Designing a minibinder against the nuclear pore targeting domain of Nup116p

The chemical problem at this site is to satisfy two different surfaces with one small protein. A target strand offers backbone hydrogen bonds amid charged side chains, while a neighboring helix and loops present aromatic and aliphatic groups. The target is the nuclear pore targeting domain of Nup116p from Ascoidea rubescens DSM 1968, and the binder has 79 residues. All structures here are models, and every gain, loss or tie in binding is computed rather than measured.

Target sequence: MKLLSVENFTVGRKGYGKIEFKVPVDLSVFSSYSEIAGNKIVFSKQACNVYPNEDEKPPVGEGFNVPARVTLENCFPVLSKEIITDPTHPIVKPHITKLHLMKNTKFESYDPVSGVWSFSIEHV

Starting binder: GERPRRYELPPSLRAELDEDMEIEIRVDGDYLIIDLSSKDEDLFFRFPLDKNFESAEEAVERIAEPAGFSAARLVRIPP

A model of the two together, with the target as the first chain:
Amino acid sequence: MKLLSVENFTVGRKGYGKIEFKVPVDLSVFSSYSEIAGNKIVFSKQACNVYPNEDEKPPVGEGFNVPARVTLENCFPVLSKEIITDPTHPIVKPHITKLHLMKNTKFESYDPVSGVWSFSIEHV
Amino acid sequence: GERPRRYELPPSLRAELDEDMEIEIRVDGDYLIIDLSSKDEDLFFRFPLDKNFESAEEAVERIAEPAGFSAARLVRIPP
């Protein structure tokens, strides 16, 4: 297989999010795309888990344990168990502050109208 | 300008796929996209064409091999 060094590779789940790798990744080690999505890279509501099985996580700089941008959909704030989609609601400003403070991430953007949140990571 | 191109597996190749998963390979602008669809989720992979391949045809052939089918019978479907 000739996919030893795939530049700007993206994996996603429609309705949930995507991850864009900032460095080349080696896909030649996989026999199918289902080994990647749904196994090594899992999207759920407001989350992207790379290597959910920690025993499979390679050293930093190898595999998918590399710099990436993550974009997650429907990351609206919740107040009293209700999802707040009004972009002018007073809760929106504190919500954005919380997103800026997410551990081990570099905030890139949040759109209060669409609820789309993007951030960068250096490793997983 | 050019808009999404779609490639569908010919019927003879579909019998070789996982019955729980539908696969579609398409070109959308500067990207090649593999869509993997099941009843529970719609997954996708995206590859910039210019950075990884010499042509869209090469990209489809190289990408399709890990999906378990031959790209020789892929048909371009206009948007």

In the starting model, the binder's fourth strand pairs with the target strand running from Thr10 to Lys14. The binder's third strand and second helix meet the target's helical Tyr33, and a binder loop reaches the target's N-terminal segment. Each mutant is built on the running best, initially this design, and compared with it. Substitutions always refer to the binder.

F44E underperforms in silico by a large margin. Binder Phe44, in the fourth strand, makes backbone hydrogen bonds with target Gly12 and lies against Gly12, Arg13 and Lys14. With glutamate there, the complex cannot be modelled reliably. An acid might seem suited to these basic neighbors, but glycine leaves a bare patch of backbone that a flat ring probably covers much better. The starting design stays.

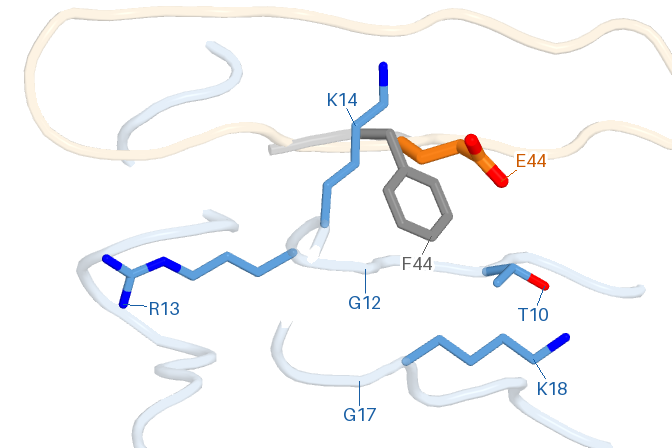
F44E near target Gly12, Arg13 and Lys14, with the old side chain in gray, the new one in orange and target residues in blue. Only one of the repeated predictions is pictured each time, with dashes for its possible hydrogen bonds; only those that persist from model to model count as bonds in the text.

S38R improves predicted binding. Binder Ser38, in the third strand, has no lasting contact with the target, whereas arginine reaches the backbone of target Ala37 and forms a hydrogen bond. Its length and donor groups plausibly explain the gain, and the mutant becomes the running best.

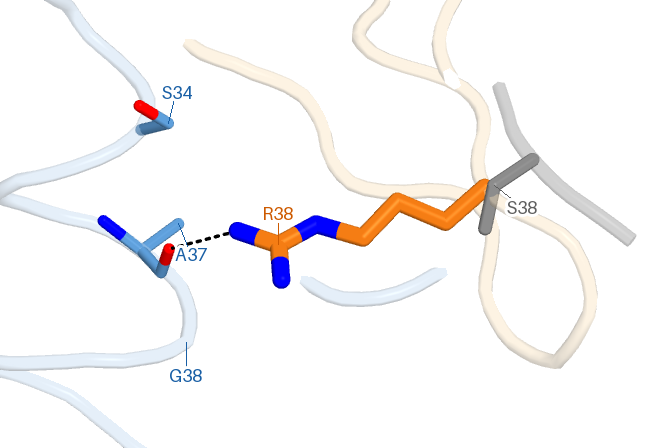
S38R with target Ser34, Ala37 and Gly38.

P66F ranks lower. Binder Pro66, in the second helix, touches target Tyr33. Phenylalanine extends that contact to Leu3, Leu27 and Ile36, but binder Ile34 loses its contact with Tyr33. The ring may be crowding the surrounding side chains, so touching more of the target need not mean fitting it better. Proline is retained.

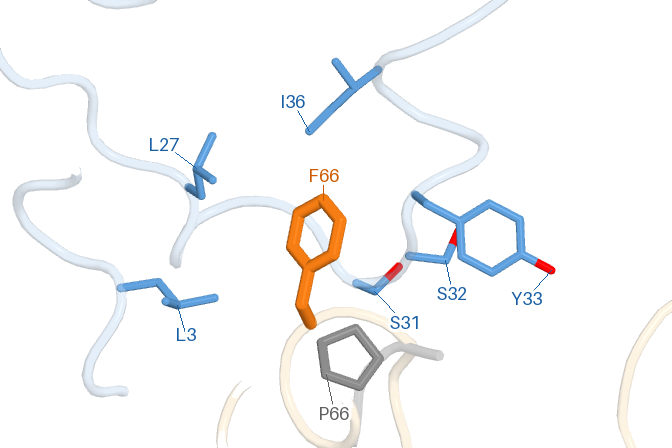
P66F among target Leu3, Leu27, Tyr33 and Ile36.

D42E+P48D is computed to be favorable. These positions lie toward opposite ends of the binder's fourth strand. Glu42 keeps the backbone pairing and side-chain contact that aspartate has with target Lys14. Asp48 stays against target Asn8, as proline does, and adds a hydrogen bond to it, while binder Lys51 gives up its own bond to Asn8. A longer acid near lysine and a polar partner for asparagine are both reasonable, but their effects cannot be separated. Both are carried forward.

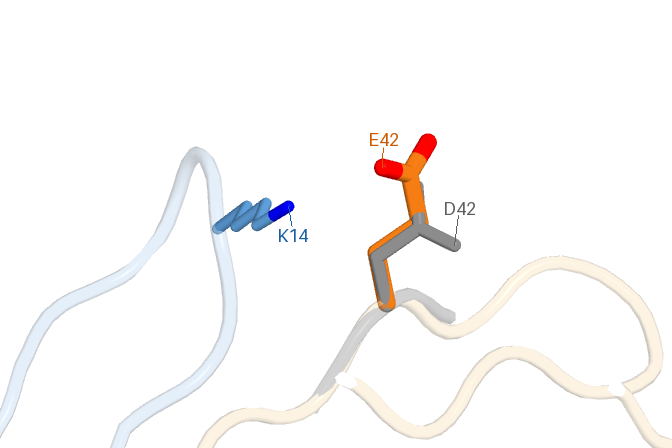
D42E beside target Lys14.

With N52K+F53W, predicted binding is reduced. In the binder loop, Asn52 rests against target Val6 and Glu7 and hydrogen-bonds to the Glu7 backbone, while Phe53 touches target Leu3. Lys52 instead bonds with target Lys2 and the Ser5 backbone, and Trp53 shifts to Lys2. Binder Glu58 gains a salt bridge with Lys2 as well. These new interactions apparently fail to replace the original nonpolar fit, and the pair is dropped.

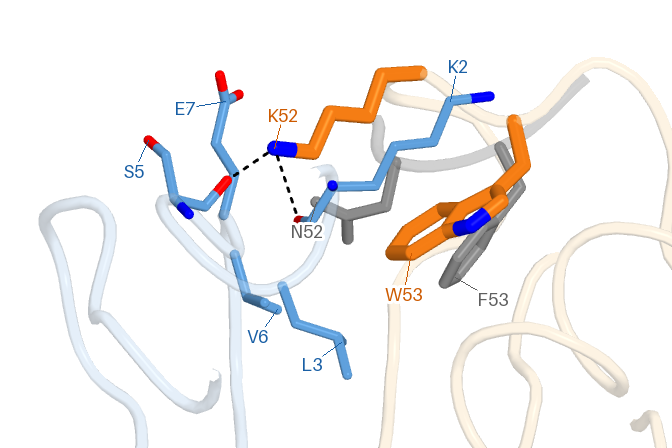
N52K+F53W along target Lys2, Leu3, Ser5, Val6 and Glu7.

F45L+P66F outperforms the running best in silico. Binder Phe45, in the fourth strand, sits among target Phe9, Val11, Tyr33, Ile36 and Ala37, and leucine keeps all of these except Ala37. Phe66 now spreads from Tyr33 to target Leu3, Leu27, Phe30 and Ser32. Elsewhere, binder Glu19 gains a hydrogen bond to target Ser34, and binder Ile63 settles against Tyr33 as binder Phe47 leaves it.

Since P66F alone ranks lower on the earlier background, the smaller residue at 45 may make room for the ring at 66. Leucine could also simply be favorable by itself, as it is not tested alone. Both substitutions join the running best.

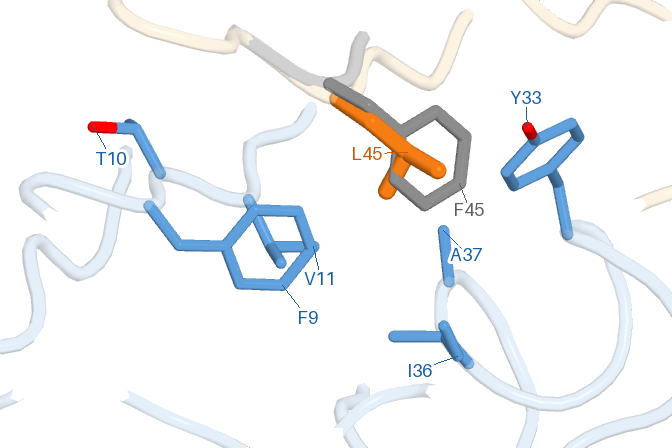
F45L among target Phe9, Val11, Tyr33, Ile36 and Ala37.

L45S+R46K is expected to hurt badly. Binder Ser45 still touches target Phe9 and Tyr33 and forms hydrogen bonds with Tyr33, but no longer reaches Val11 or Ile36. Binder Lys46 keeps the backbone pairing with target Thr10, yet loses arginine's additional hydrogen bond to Thr10 and its salt bridge with target Glu20. The binder's Glu19 and Ile63 contacts also go, although Arg38 and Phe66 gain some. An underfilled hydrophobic pocket and the loss of arginine's polar reach could each contribute. Neither substitution is kept.

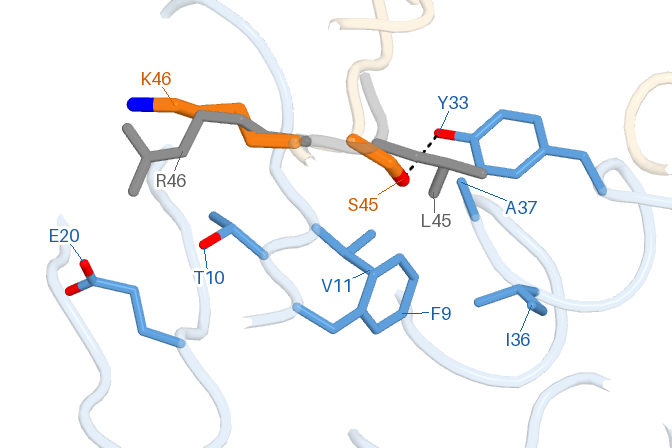
L45S+R46K with target Phe9, Thr10, Val11, Glu20, Tyr33 and Ile36.

D40N+L45V is computed to be unfavorable. Binder position 40, in a loop, only grazes target Arg13 with either side chain, although asparagine removes a negative charge near it. Val45 keeps target Phe9 and Tyr33 but falls short of Val11 and Ile36. Binder Phe47 regains Tyr33, and the Glu19 bond to target Ser34 disappears. As with serine, too short a side chain at 45 is a likely cause, though the paired change leaves this unproven. The running best stands.

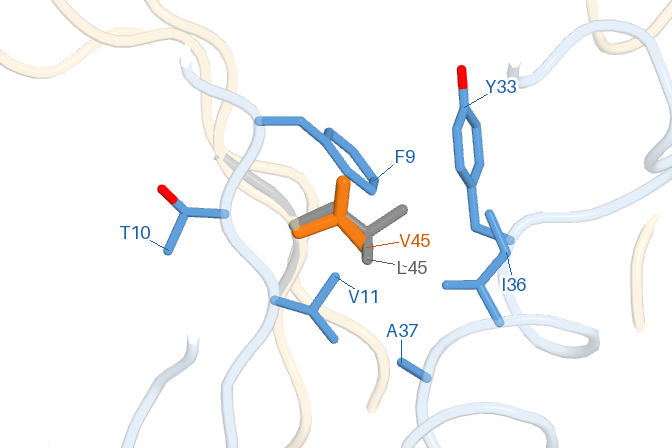
L45V with target Phe9, Val11, Tyr33 and Ile36.

K51H+F53N ranks far lower. By now binder Lys51 has only marginal contact with target Glu7 and Asn8, and histidine actually adds a hydrogen bond and closer contact with Asn8. Next along the loop, however, Asn53 abandons target Leu3 and merely brushes Lys2. Both mutants that replace Phe53 lose its Leu3 contact and underperform, suggesting that this hydrophobic pairing matters, although neither isolates it. The pair is discarded.

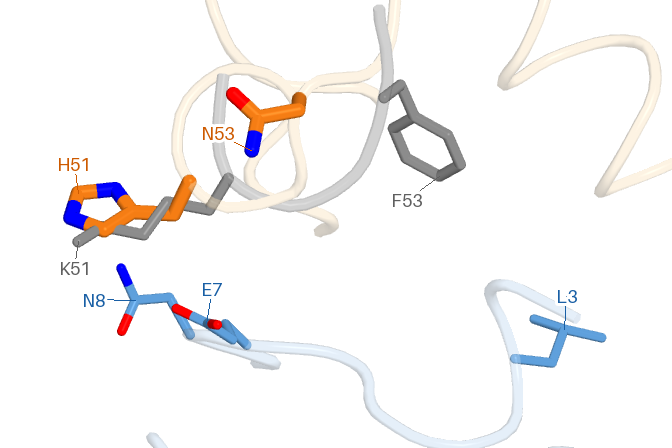
K51H+F53N near target Leu3, Glu7 and Asn8.

E19Q reduces predicted binding. Glu19, in a binder loop, hydrogen-bonds to target Ser34, whereas glutamine lacks that bond and only skims Ser32. Binder Phe66 also loses contact with Ser32. A carboxylate is generally a stronger acceptor than an amide, which may explain why so similar a shape does not suffice. Glu19 stays.

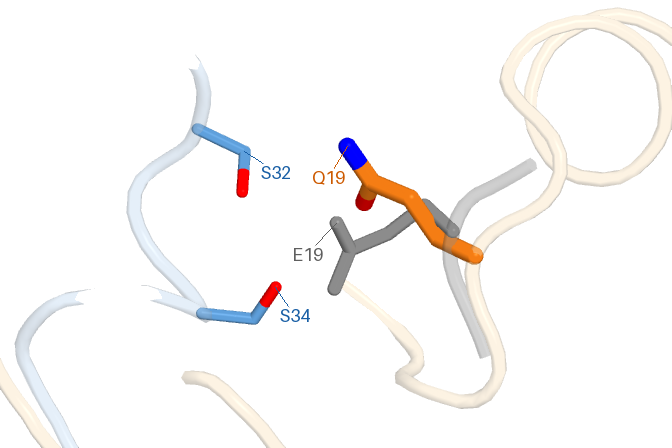
E19Q beside target Ser32 and Ser34.

I34V leaves predicted binding essentially unchanged. In the binder's third strand, either side chain lies against target Tyr33, so isoleucine's extra carbon appears to add little. With no gain, the running best keeps Ile34.

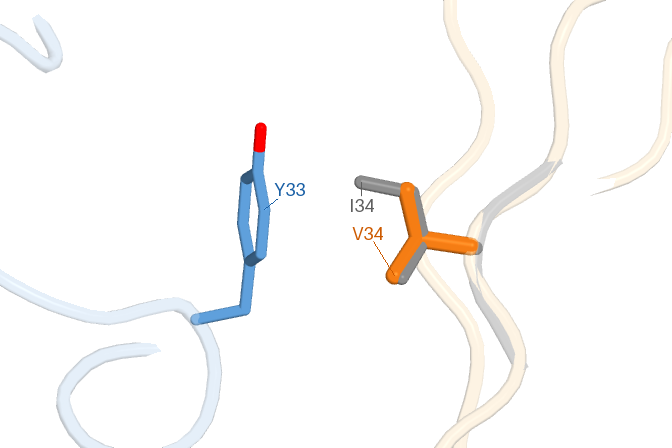
I34V against target Tyr33.

F66L is expected to help. Leucine in the binder's second helix keeps target Leu3, Ser32 and Tyr33, gives up Leu27 and Phe30, and adds Ser31. Around it, binder Ile23 gains contact with Tyr33, Leu36 with Ser34, and Arg62 with Leu3. Leucine seems to offer useful hydrophobic reach while letting its neighbors sit closer than the rigid ring allows. This mutant becomes the running best.

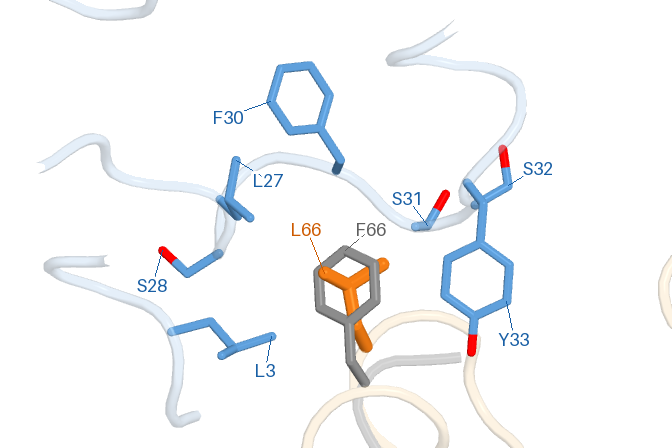
F66L with target Leu3, Leu27, Phe30, Ser31, Ser32 and Tyr33.

For L36I+F44V, predicted binding is sharply reduced. Ile36, in the binder's third strand, keeps target Tyr33 but loses Ser34. Val44 loses both the backbone pairing with target Gly12 and the cover over Gly12, Arg13 and Lys14, retaining just a glancing contact with Thr10. Binder Glu19 also releases Ser34, and Leu45 releases target Ile36. Together with F44E, this suggests that hydrophobicity alone cannot replace the broad ring at 44, though L36I may share the blame. Neither is adopted.

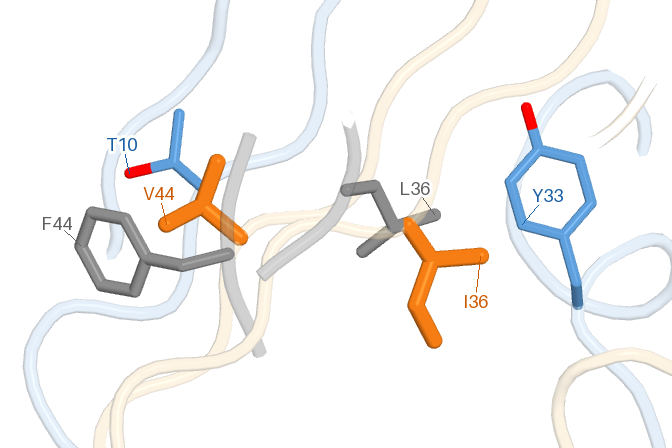
L36I+F44V near target Thr10 and Tyr33, with the old binder laid onto the new pose.

L36I+E42K underperforms heavily in silico. Binder Ile36 again loses target Ser34. In the running best, binder Glu42 now forms a salt bridge with target Lys14, and lysine forfeits it while keeping the backbone pairing. The Glu19 bond and the Leu45 contact with target Ile36 vanish again, and Leu66 trades target Ser32 for Phe30. Placing a positive charge beside Lys14 is a plausible penalty, but the losses shared with the previous mutant also cast suspicion on L36I. The running best is unchanged.

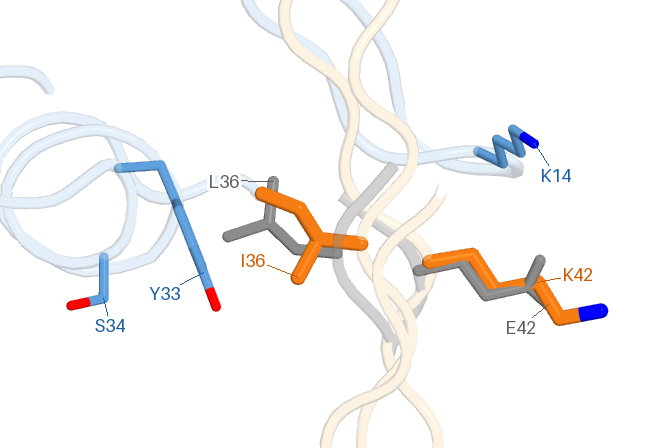
L36I+E42K with target Lys14, Tyr33 and Ser34.

F44A+E58W is computed to be strongly unfavorable. Alanine removes the binder ring that covers target Gly12, while tryptophan replaces Glu58, a second-helix residue with no persistent target contact. No trustworthy binding arrangement emerges, so new contacts cannot be read. The result fits the other replacements of Phe44, although an effect of the tryptophan cannot be excluded. Both are rejected.

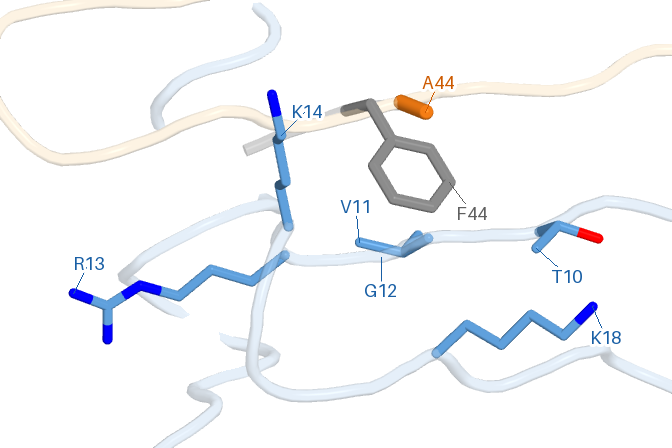
F44A near target Gly12, Arg13 and Lys14.

L43N ranks much lower. Binder Leu43, in the fourth strand, lies between target Arg13 and Ala37, linking the paired strand to the end of the helix. Asparagine keeps only Ala37. Binder Glu19 and Leu36 lose target Ser34, and Ile23 loses Tyr33. A short polar group probably cannot span this gap or match the aliphatic part of arginine as leucine does, so Leu43 remains.

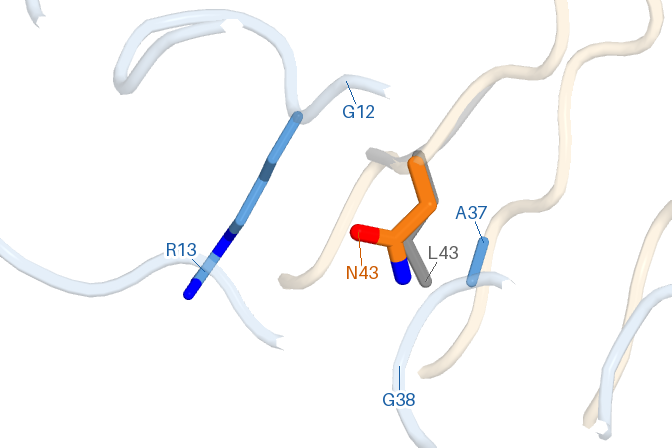
L43N between target Arg13 and Ala37.

L43P is expected to hurt severely. Proline loses leucine's contacts with target Arg13 and Ala37 and instead makes a backbone hydrogen bond to Tyr33. Binder Leu66 gains contacts with target Phe30 and Tyr33, but the Glu19 and Ile23 contacts disappear. Like asparagine, proline lacks leucine's nonpolar reach, and its constrained backbone may also distort the strand. It is not kept.

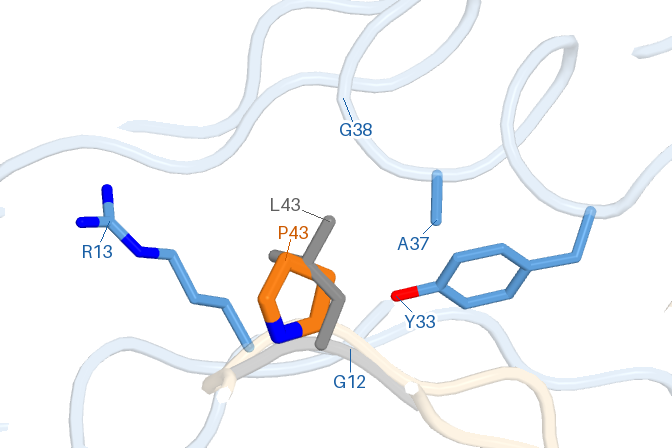
L43P with target Arg13, Tyr33 and Ala37.

The overall best is the F66L mutant, which carries S38R+D42E+F45L+P48D+P66L relative to the start. It ranks far higher than the starting design, and its interface is predicted with confidence. Arg38 has no steady target contact in this model, so its lasting role is uncertain.

Final binder: GERPRRYELPPSLRAELDEDMEIEIRVDGDYLIIDLSRKDEELFLRFDLDKNFESAEEAVERIAELAGFSAARLVRIPP

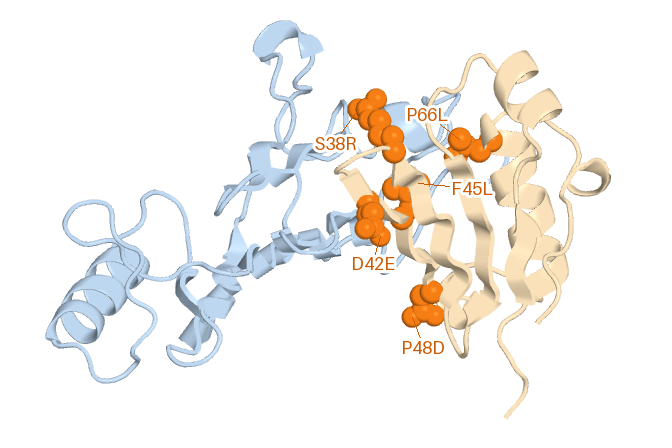
The whole final complex, with the target in pale blue, the binder in pale orange and side chains that differ from the start as orange spheres.

The predictions favor a binder strand paired with target Thr10, Gly12 and Lys14, with phenylalanine at binder position 44 covering Gly12 and leucine at 43 spanning target Arg13 and Ala37. Around target Tyr33, they favor well-fitted aliphatic groups: leucine at 45 to reach Val11 and Ile36, leucine at 66, and probably leucine at 36. Position 34 accepts isoleucine or valine.

At the margins, the models favor binder Glu19 facing target Ser34 and support Arg38. With less certainty, because the evidence comes from paired changes, they favor Glu42 beside target Lys14, Arg46 reaching Thr10 and Glu20, Asp48 at Asn8, Asn52 at Glu7 and Phe53 against Leu3. They argue against removing the ring at 44, placing a polar residue or proline at 43, shrinking 45 below leucine, putting phenylalanine at both 45 and 66, or setting a positive charge against Lys14. New hydrogen bonds are not expected to compensate when the surrounding hydrophobic fit is lost.